Engineer: The target, a VapC ribonuclease from Actinomycetes, presents a hydrophobic patch edged with arginines, and our nanobody covers it.

Target: MTLTYVVDCSLVIDVLSVRDGDEMLRQRLSAPRTLHAPHHLDVEVASTVRGLAAGKKITEHRGEQMLADYARLRITRHPVWPYHPRMWELRHNLGAYDAAYIALAEALGCDLLTGDTKLKNAAGHRATVIVTR

Starting nanobody: QVQLQESGGGLVQAGGSLRLSCAASGSVRFIILMGWYRQAPGKEREFVAGIDIGDRTDYADSVKGRFTISRDNDTVYLQMNSLKPEDTAVYYCAAIAVFVYDSGDDFDYWGQGTQVTVSS

Folding the sequences together gives this model.
């Protein structure tokens, strides 16, 4: 069984938030996970972690740790510009950041995993969106 | 940490049915695949069935049409119908999380196993 997904910032932040040293992640050798995202995921993650620290939701040390952990995640990045035509078609239903994730999932023919229930409820696209609880 | 607990194993006559359950607990929201493997005495562990976070299923050829995997929240079920003596094995639940930091096994988490014995 092939495990191929587009992942977004909300999912990544949810994962990093529970990585208080309690869980060990392991590379799969015979059934590898293939995770994809637009390049702007990197900026969104950094921006979100910055906001959490500035708002005192996490310590500065914890924020630094979360970004270090993020750097270890195996995610294939994609340039966004090729998806501008599709993102433009979606502009009435999705903001550009979310539209890029949806367009990428459509193009790759794989599901989008998200922690954001609002993204699951968006209309006008053909991607399968799965909310991780 | 994720913990997997199997149940529902036992002794059944050939042609009978059993339903295995695997309850996942702990950090379960990041599990993207749960499945069943089995190991008969003197044989290698083999894949039986899997179900992913999108409810897509996959089966070993030897069980297609007889076994059905399903999921309800964090519990995965294996309905085993038309059981044969060659289905006798320890059945293990396994799970895979969405992200991997370091190298490791094919599956992130394993249950203790439950014995299924099919008599003639």
């Amino acid at each position: 069984m092939t495990l191929t997904y587009v992942v977004d910032c909300s999912l990544v932040i949810d994962v990093l938030s529970v990585r208080d040293g309690d869980e060990m992640l392991r590379q799969r050798l015979s059934a590898p996970r293939t995770l994809h995202a637009p390049h702007h995921l990197d900026v969104e993650v950094a921006s979100t972690v910055r906001g959490l620290a500035a708002g005192k939701k996490i310590t500065e040390h914890r924020g630094e740790q979360m970004l270090a952990d993020y750097a270890r995640l195996r995610i294939t990045r994609h340039p966004v510009w090729p998806y501008h035509p599709r993102m433009w078609e979606l502009r009435h239903n999705l903001g550009a950041y979310d539209a890029a994730y949806i367009a990428l999932a459509e193009a790759l023919g794989c599901d989008l995993l998200t922690g954001d229930t609002k993204l699951k409820n968006a209309a006008g696209h053909r991607a399968t969106v799965i909310v991780t609880r | 940490q994720v913990q997997l607990q199997e149940s529902g194993g036992g002794l059944v006559q050939a042609g009978g049915s059993l339903r295995l359950s695997c309850a996942a607990s702990g950090s379960v929201r990041f599990i993207i695949l749960m499945g069943w493997y089995r190991q008969a005495p003197g044989k290698e562990r083999e894949f039986v069935a899997g179900i992913d976070i999108g409810d897509r299923t996959d089966y070993a050829d030897s069980v297609k049409g007889r076994f059905t995997i399903s999921r309800d929240n964090d519990t995965v079920y294996l309905q085993m119908n038309s059981l044969k003596p060659e289905d006798t094995a320890v059945y293990y639940c396994a799970a895979i999380a969405v992200f991997v930091y370091d190298s490791g096994d094919d599956f992130d988490y394993w249950g203790q196993g439950t014995q299924v014995t099919v008599s003639s």

Analyst: Every structure and outcome here is computed, and none is measured. Numbering runs sequentially along each chain, without an antibody scheme. Mutated residues are the binder's, and the partners they contact are the target's.

Engineer: The first design has phenylalanine in place of CDR2's Asp58, which touches Met1, and glycine in place of CDR3's Asp108, which bonds to Arg26 and Arg33. Is it predicted to bind more strongly?

Analyst: Yes, it appears to, and becomes the incumbent. Phe58 reaches Leu3 as well as Met1, plausibly suiting these greasy neighbors. Gly108 gives up the aspartate's bonds and only grazes Leu25.

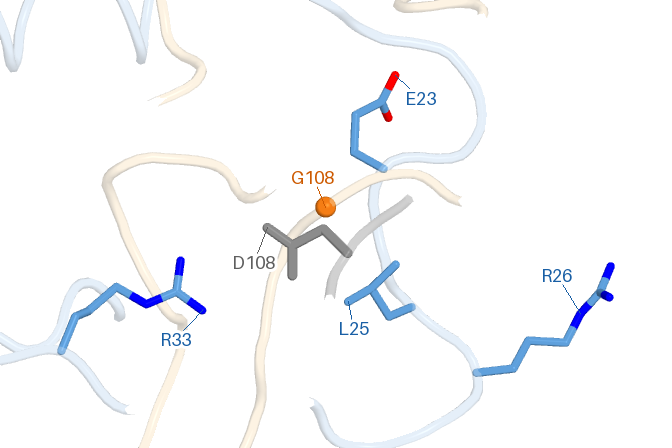
Glycine in place of Asp108 near Leu25, Arg26 and Arg33, with old side chains gray, new ones orange and target residues blue. Here and below, any dashes link polar atoms that lie close in one sampled model; the description keeps to bonds found in a majority of the models.

Engineer: CDR1's Arg29 pairs with Asp14; Ile53 touches Tyr5, Ile130 and Thr132; Tyr101 touches Met24, Arg72 and Leu73. If I introduce tryptophan, valine and glutamine respectively, does predicted binding go down?

Analyst: Yes, sharply. Trp29 gains Val15 and Val18 but loses the salt bridge, Val53 keeps only Ile130, and Gln101 hardly makes contact. Lost packing may contribute.

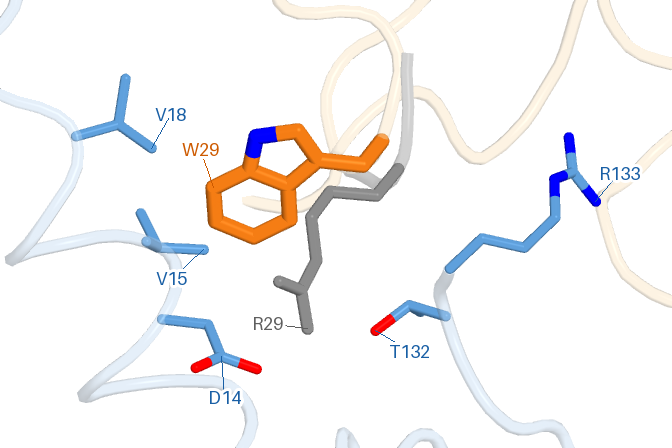
Tryptophan in place of Arg29, with Asp14, Val15, Val18 and Arg133.

Engineer: If phenylalanine went in place of both Arg29 and Tyr101, would the complex be more or less stable?

Analyst: About equally stable in the prediction, so the incumbent stays. Phe29 trades the salt bridge for valine contacts, and Phe101 keeps Arg72 and Leu73. The ring at 101 may matter more than its hydroxyl.

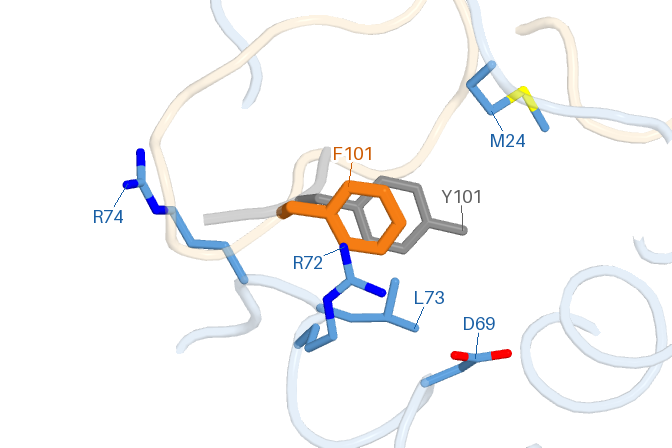
Phenylalanine in place of Tyr101, with Met24, Arg72 and Leu73.

Engineer: Could aspartate in place of Phe58, leucine in place of Val98, which touches Leu35, and phenylalanine in place of Tyr101 weaken the interaction?

Analyst: Yes, they are predicted to. Leu98 adds Leu11, but the binder's Phe99 loses Leu11 and Val12, and Asp58 misses Leu3. The larger leucine may crowd its neighbor.

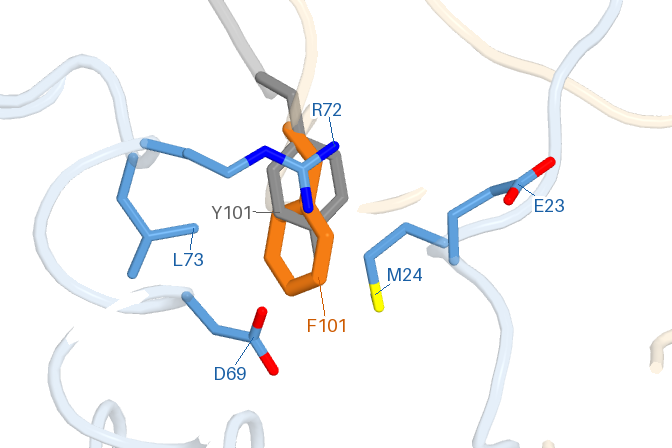
Phenylalanine in place of Tyr101, near Glu23, Arg72 and Leu73.

Engineer: Assess phenylalanine in place of Tyr101 with aspartate in place of Gly108, which grazes Leu25. Does affinity rise or fall?

Analyst: It is expected to fall. Asp108 regains Arg33, but the binder's Asp106 loses its own bridge to that arginine. The aspartates may compete for one partner.

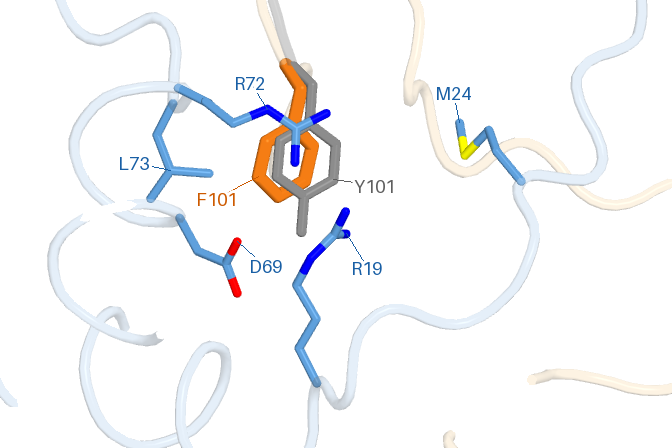
Phenylalanine in place of Tyr101, near Arg19, Arg72 and Leu73.

Engineer: Phe30 covers Leu11, Asp14, Val15 and Val18; Gly104 skims Arg74; Asp106 pairs with Arg33. With isoleucine, glutamate and lysine respectively, is stronger binding predicted?

Analyst: No, it appears weaker. Glu104 pairs with Arg26 and Arg72, but Ile30 loses Asp14 and Val18, and Lys106 loses Arg33. Lysine probably suits this positive rim poorly.

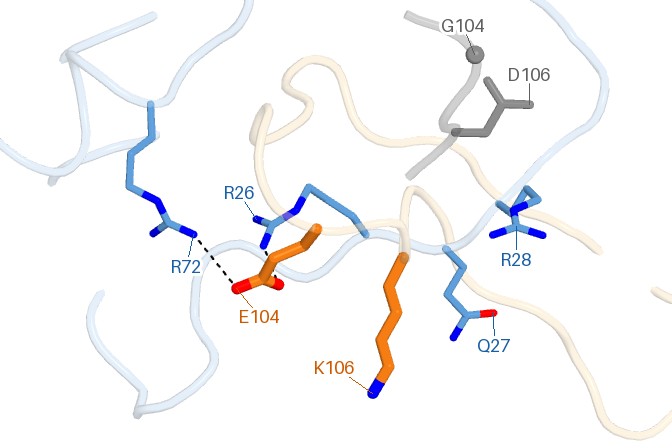
Lysine in place of Asp106 and glutamate in place of Gly104 near Arg26 and Arg72, with the old binder laid onto the new pose.

Engineer: Ile96 touches Leu29 and Arg33, while Val100 and Asp102 make backbone bonds with Arg74 and Arg72. If I introduce phenylalanine, proline and asparagine respectively, does binding go down?

Analyst: Yes, the predicted drop is large, and no reliable binding arrangement emerges. Proline lacks a backbone amide hydrogen, so it could break the pairing with Arg74, though the other mutations may contribute.

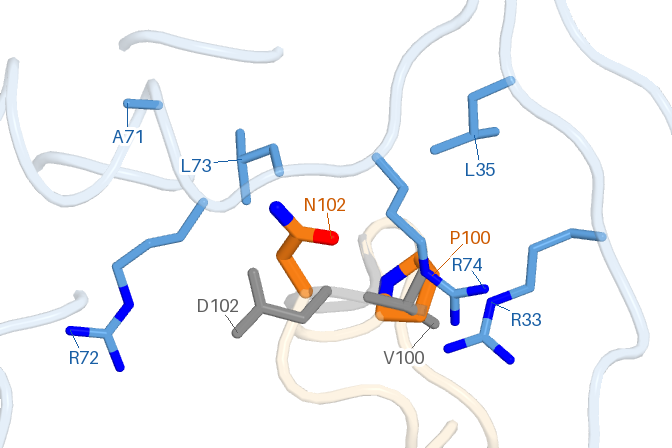
Proline in place of Val100 and asparagine in place of Asp102, with Arg33, Arg72 and Arg74.

Engineer: Leu33 touches Met1 and Leu3, Asp106 holds Arg33, and Tyr109 brushes Leu25. If phenylalanine, glutamine and arginine went in respectively, would the complex be more or less stable?

Analyst: More stable, as modelled, making this the incumbent. Phe33 keeps the same partners, perhaps fitting them more fully, and Arg109 remains peripheral. Gln106 hydrogen-bonds to Arg33, suggesting that a neutral partner can serve there.

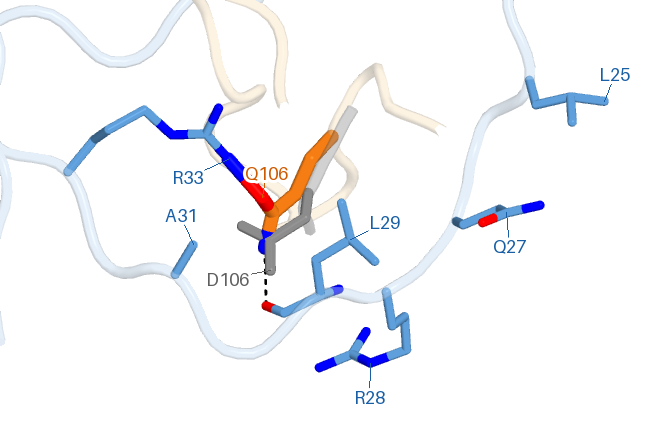
Glutamine in place of Asp106, with Leu29 and Arg33.

Engineer: Take valine in place of Ile96, against Leu29; glycine in place of Ala97, backbone-bonded to Arg33; phenylalanine in place of Tyr101, on Arg72 and Leu73; and aspartate in place of Ser103, skimming Arg74. Could these weaken the interaction?

Analyst: Unlikely; they are predicted to strengthen it, and this becomes the incumbent. Val96 adds Ala31, Gly97 keeps its bond, Phe101 adds Arg26 and a backbone bond to Arg74, and Asp103 pairs with Arg72. Charge complementarity may help, but no mutation is tested alone.

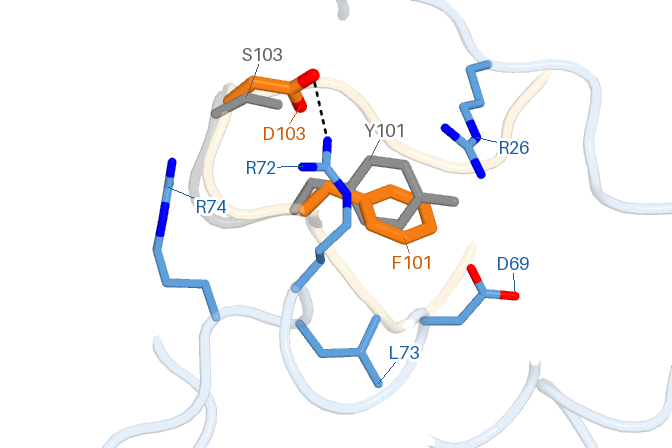
Phenylalanine in place of Tyr101 and aspartate in place of Ser103, with Arg26, Arg72 and Arg74.

Engineer: Gln106 now bonds to Gln27, Leu29 and Arg33, and Phe107 rests on Val15, Glu23 and Met24. Assess aspartate and leucine in their respective places: gain or loss?

Analyst: A large predicted loss of affinity. Asp106 keeps only Arg33, through a salt bridge, and Leu107 scarcely reaches the target. One charge pair apparently cannot replace those bonds and the ring's packing.

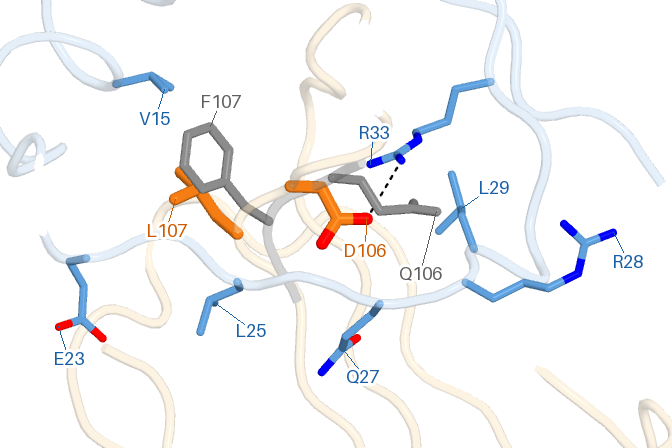
Aspartate in place of Gln106 and leucine in place of Phe107, with Val15, Gln27 and Arg33.

Engineer: Consider isoleucine in place of Phe30, on Asp14, Val15 and Val18, and glycine in place of Phe99, nestled among Val7, Leu11, Val12, Val15, Leu35, Leu73 and Ile75. Is stronger binding predicted?

Analyst: No, it appears far weaker. Ile30 retains only Val15, and glycine, having no side chain, probably leaves that hydrophobic pocket empty.

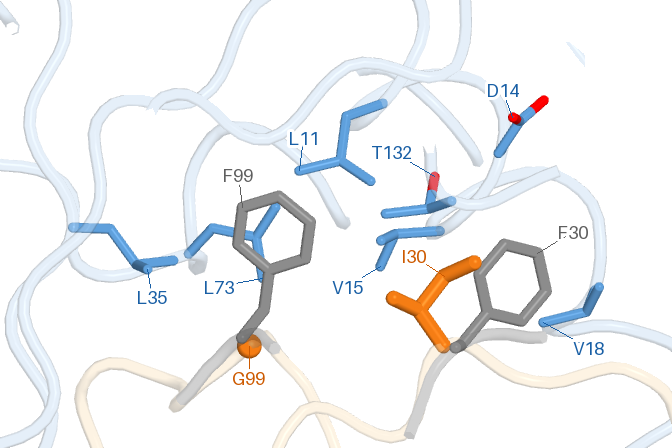
Glycine in place of Phe99 and isoleucine in place of Phe30, with Leu11, Val15, Leu35 and Leu73.

Engineer: Gly54 grazes Ile130, Ala95 grazes Leu29, and Gly108 skims Leu25, Gln27 and Leu29. If I introduce phenylalanine, isoleucine and phenylalanine respectively, does binding go down?

Analyst: Yes, steeply in the prediction, which gives no trustworthy placement. These sites may lack room for bulk, but there are no contacts to check that against.

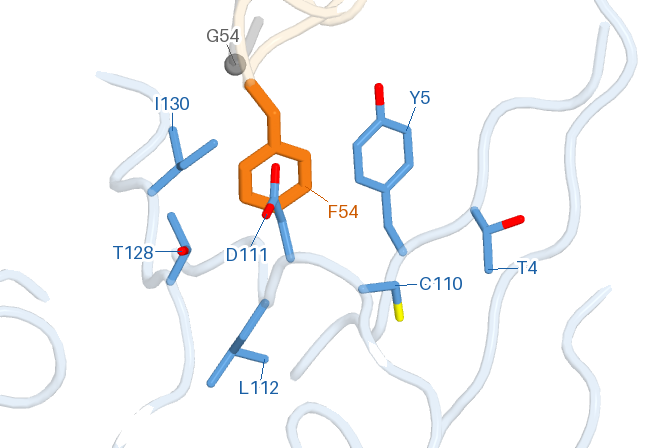
Phenylalanine in place of Gly54 near Tyr5, Asp111 and Ile130, laid onto the incumbent's pose.

Engineer: If arginine went in place of Val100, which lies on Arg33 and bonds to Arg74, and serine in place of Phe107, would the complex be more or less stable?

Analyst: Far less stable, as computed. Arg100 sits close to both arginines, probably repelling them. Ser107 bonds to Gln27 and Arg33 but abandons the ring's packing, and the binder's Gln106 loses Arg33.

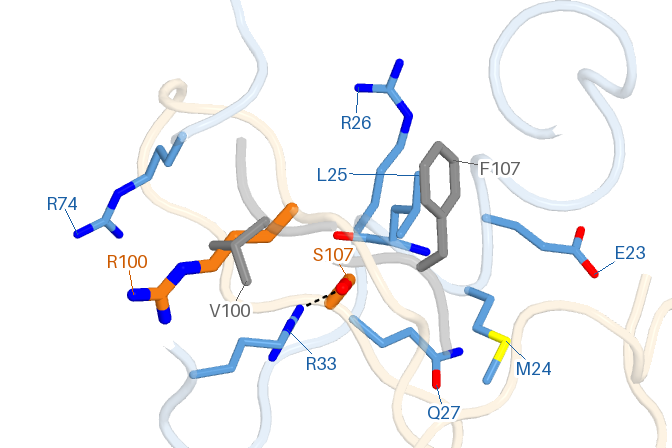
Arginine in place of Val100 and serine in place of Phe107, with Gln27, Arg33 and Arg74.

Engineer: Try lysine in place of Phe30, histidine in place of Gly54, glutamine in place of Val98, at the hydrophobic pocket's edge, and lysine in place of Asp105, paired with Arg28. Could they weaken the interaction?

Analyst: Yes, greatly, by prediction, and the binder finds no dependable position. Polar groups on greasy surfaces and a reversed charge beside Arg28 are plausible causes.

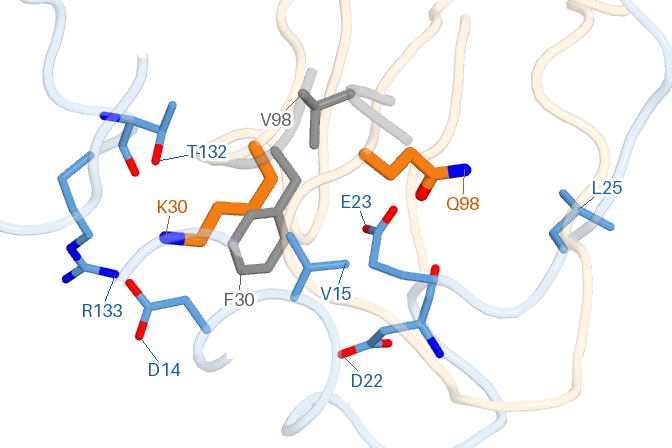
Lysine in place of Phe30 and glutamine in place of Val98 near Asp14 and Val15, laid onto the incumbent's pose.

Engineer: Assess glutamine in place of Arg56, which has no stable partner, and tryptophan in place of Asp103, paired with Arg72. Is affinity likely to rise or fall?

Analyst: It is predicted to fall a long way. Gln56 also lacks a partner. Trp103 leans on Arg72 without a salt bridge, and the binder's Asp102 loses its bond to Arg74, suggesting the acid helps seat this loop.

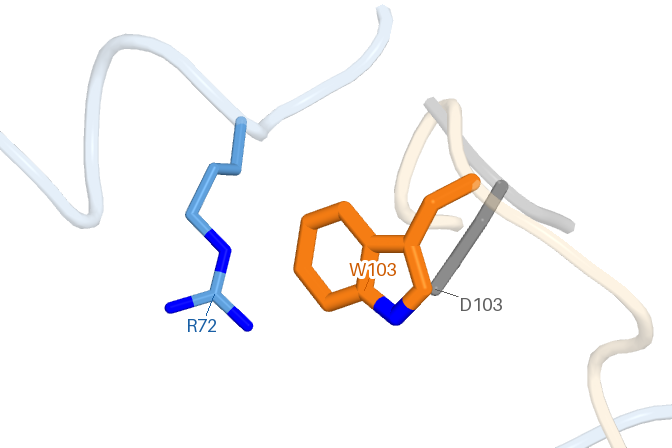
Tryptophan in place of Asp103, with Arg72.

Engineer: Gly97 bonds to Arg33, while Val98 and Gly108 touch the target only lightly. With asparagine, isoleucine and phenylalanine respectively, is stronger binding predicted?

Analyst: No, it appears much weaker. Asn97 keeps the bond, Ile98 packs against Leu11, Leu35 and Leu113, and Phe108 against Gln27 and Leu29. The binder's Tyr37 loses its bond to Ser30, but the contacts do not explain so large a drop.

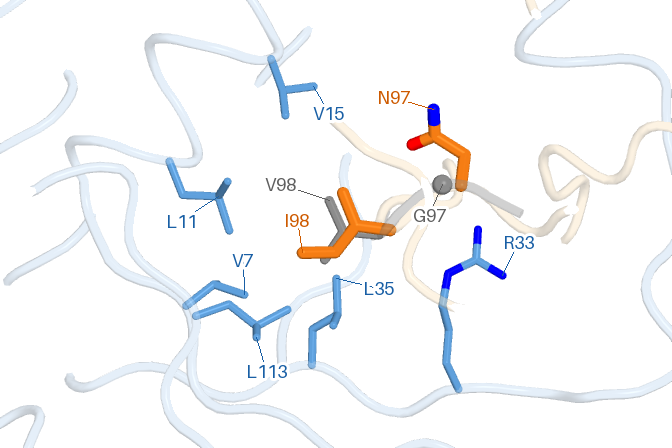
Isoleucine in place of Val98 and asparagine in place of Gly97, with Leu11, Arg33, Leu35 and Leu113.

Engineer: Which design is best overall?

Analyst: The ninth, which also carries the mutations of the first and eighth. Its predicted binding is far better than the start's, with moderate confidence in the interface.

Final nanobody: QVQLQESGGGLVQAGGSLRLSCAASGSVRFIIFMGWYRQAPGKEREFVAGIDIGDRTFYADSVKGRFTISRDNDTVYLQMNSLKPEDTAVYYCAAVGVFVFDDGDQFGRWGQGTQVTVSS

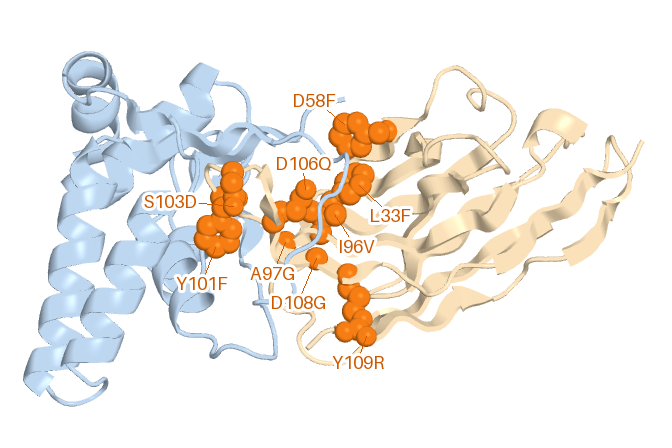
The final complex, target pale blue and binder pale orange, with side chains that differ from the start as orange spheres.

Engineer: What does this target want from a binder?

Analyst: The predictions favor aromatic rings on its hydrophobic surfaces: the binder's Phe99 in the pocket, Phe30 and Phe107 around Val15, Phe33 and Phe58 over Met1 and Leu3, and a ring at 101 against Leu73. Along the arginine rim they favor acids at 103 and 105, glutamine at 106, and backbone bonds from 97, 100 and 102. Since the mutations come in groups, each preference is an inference. The predictions argue against shrinking those rings, putting proline at 100, placing positive charges beside the target's arginines, or enlarging the small residues at 54, 95, 97, 98 and 108.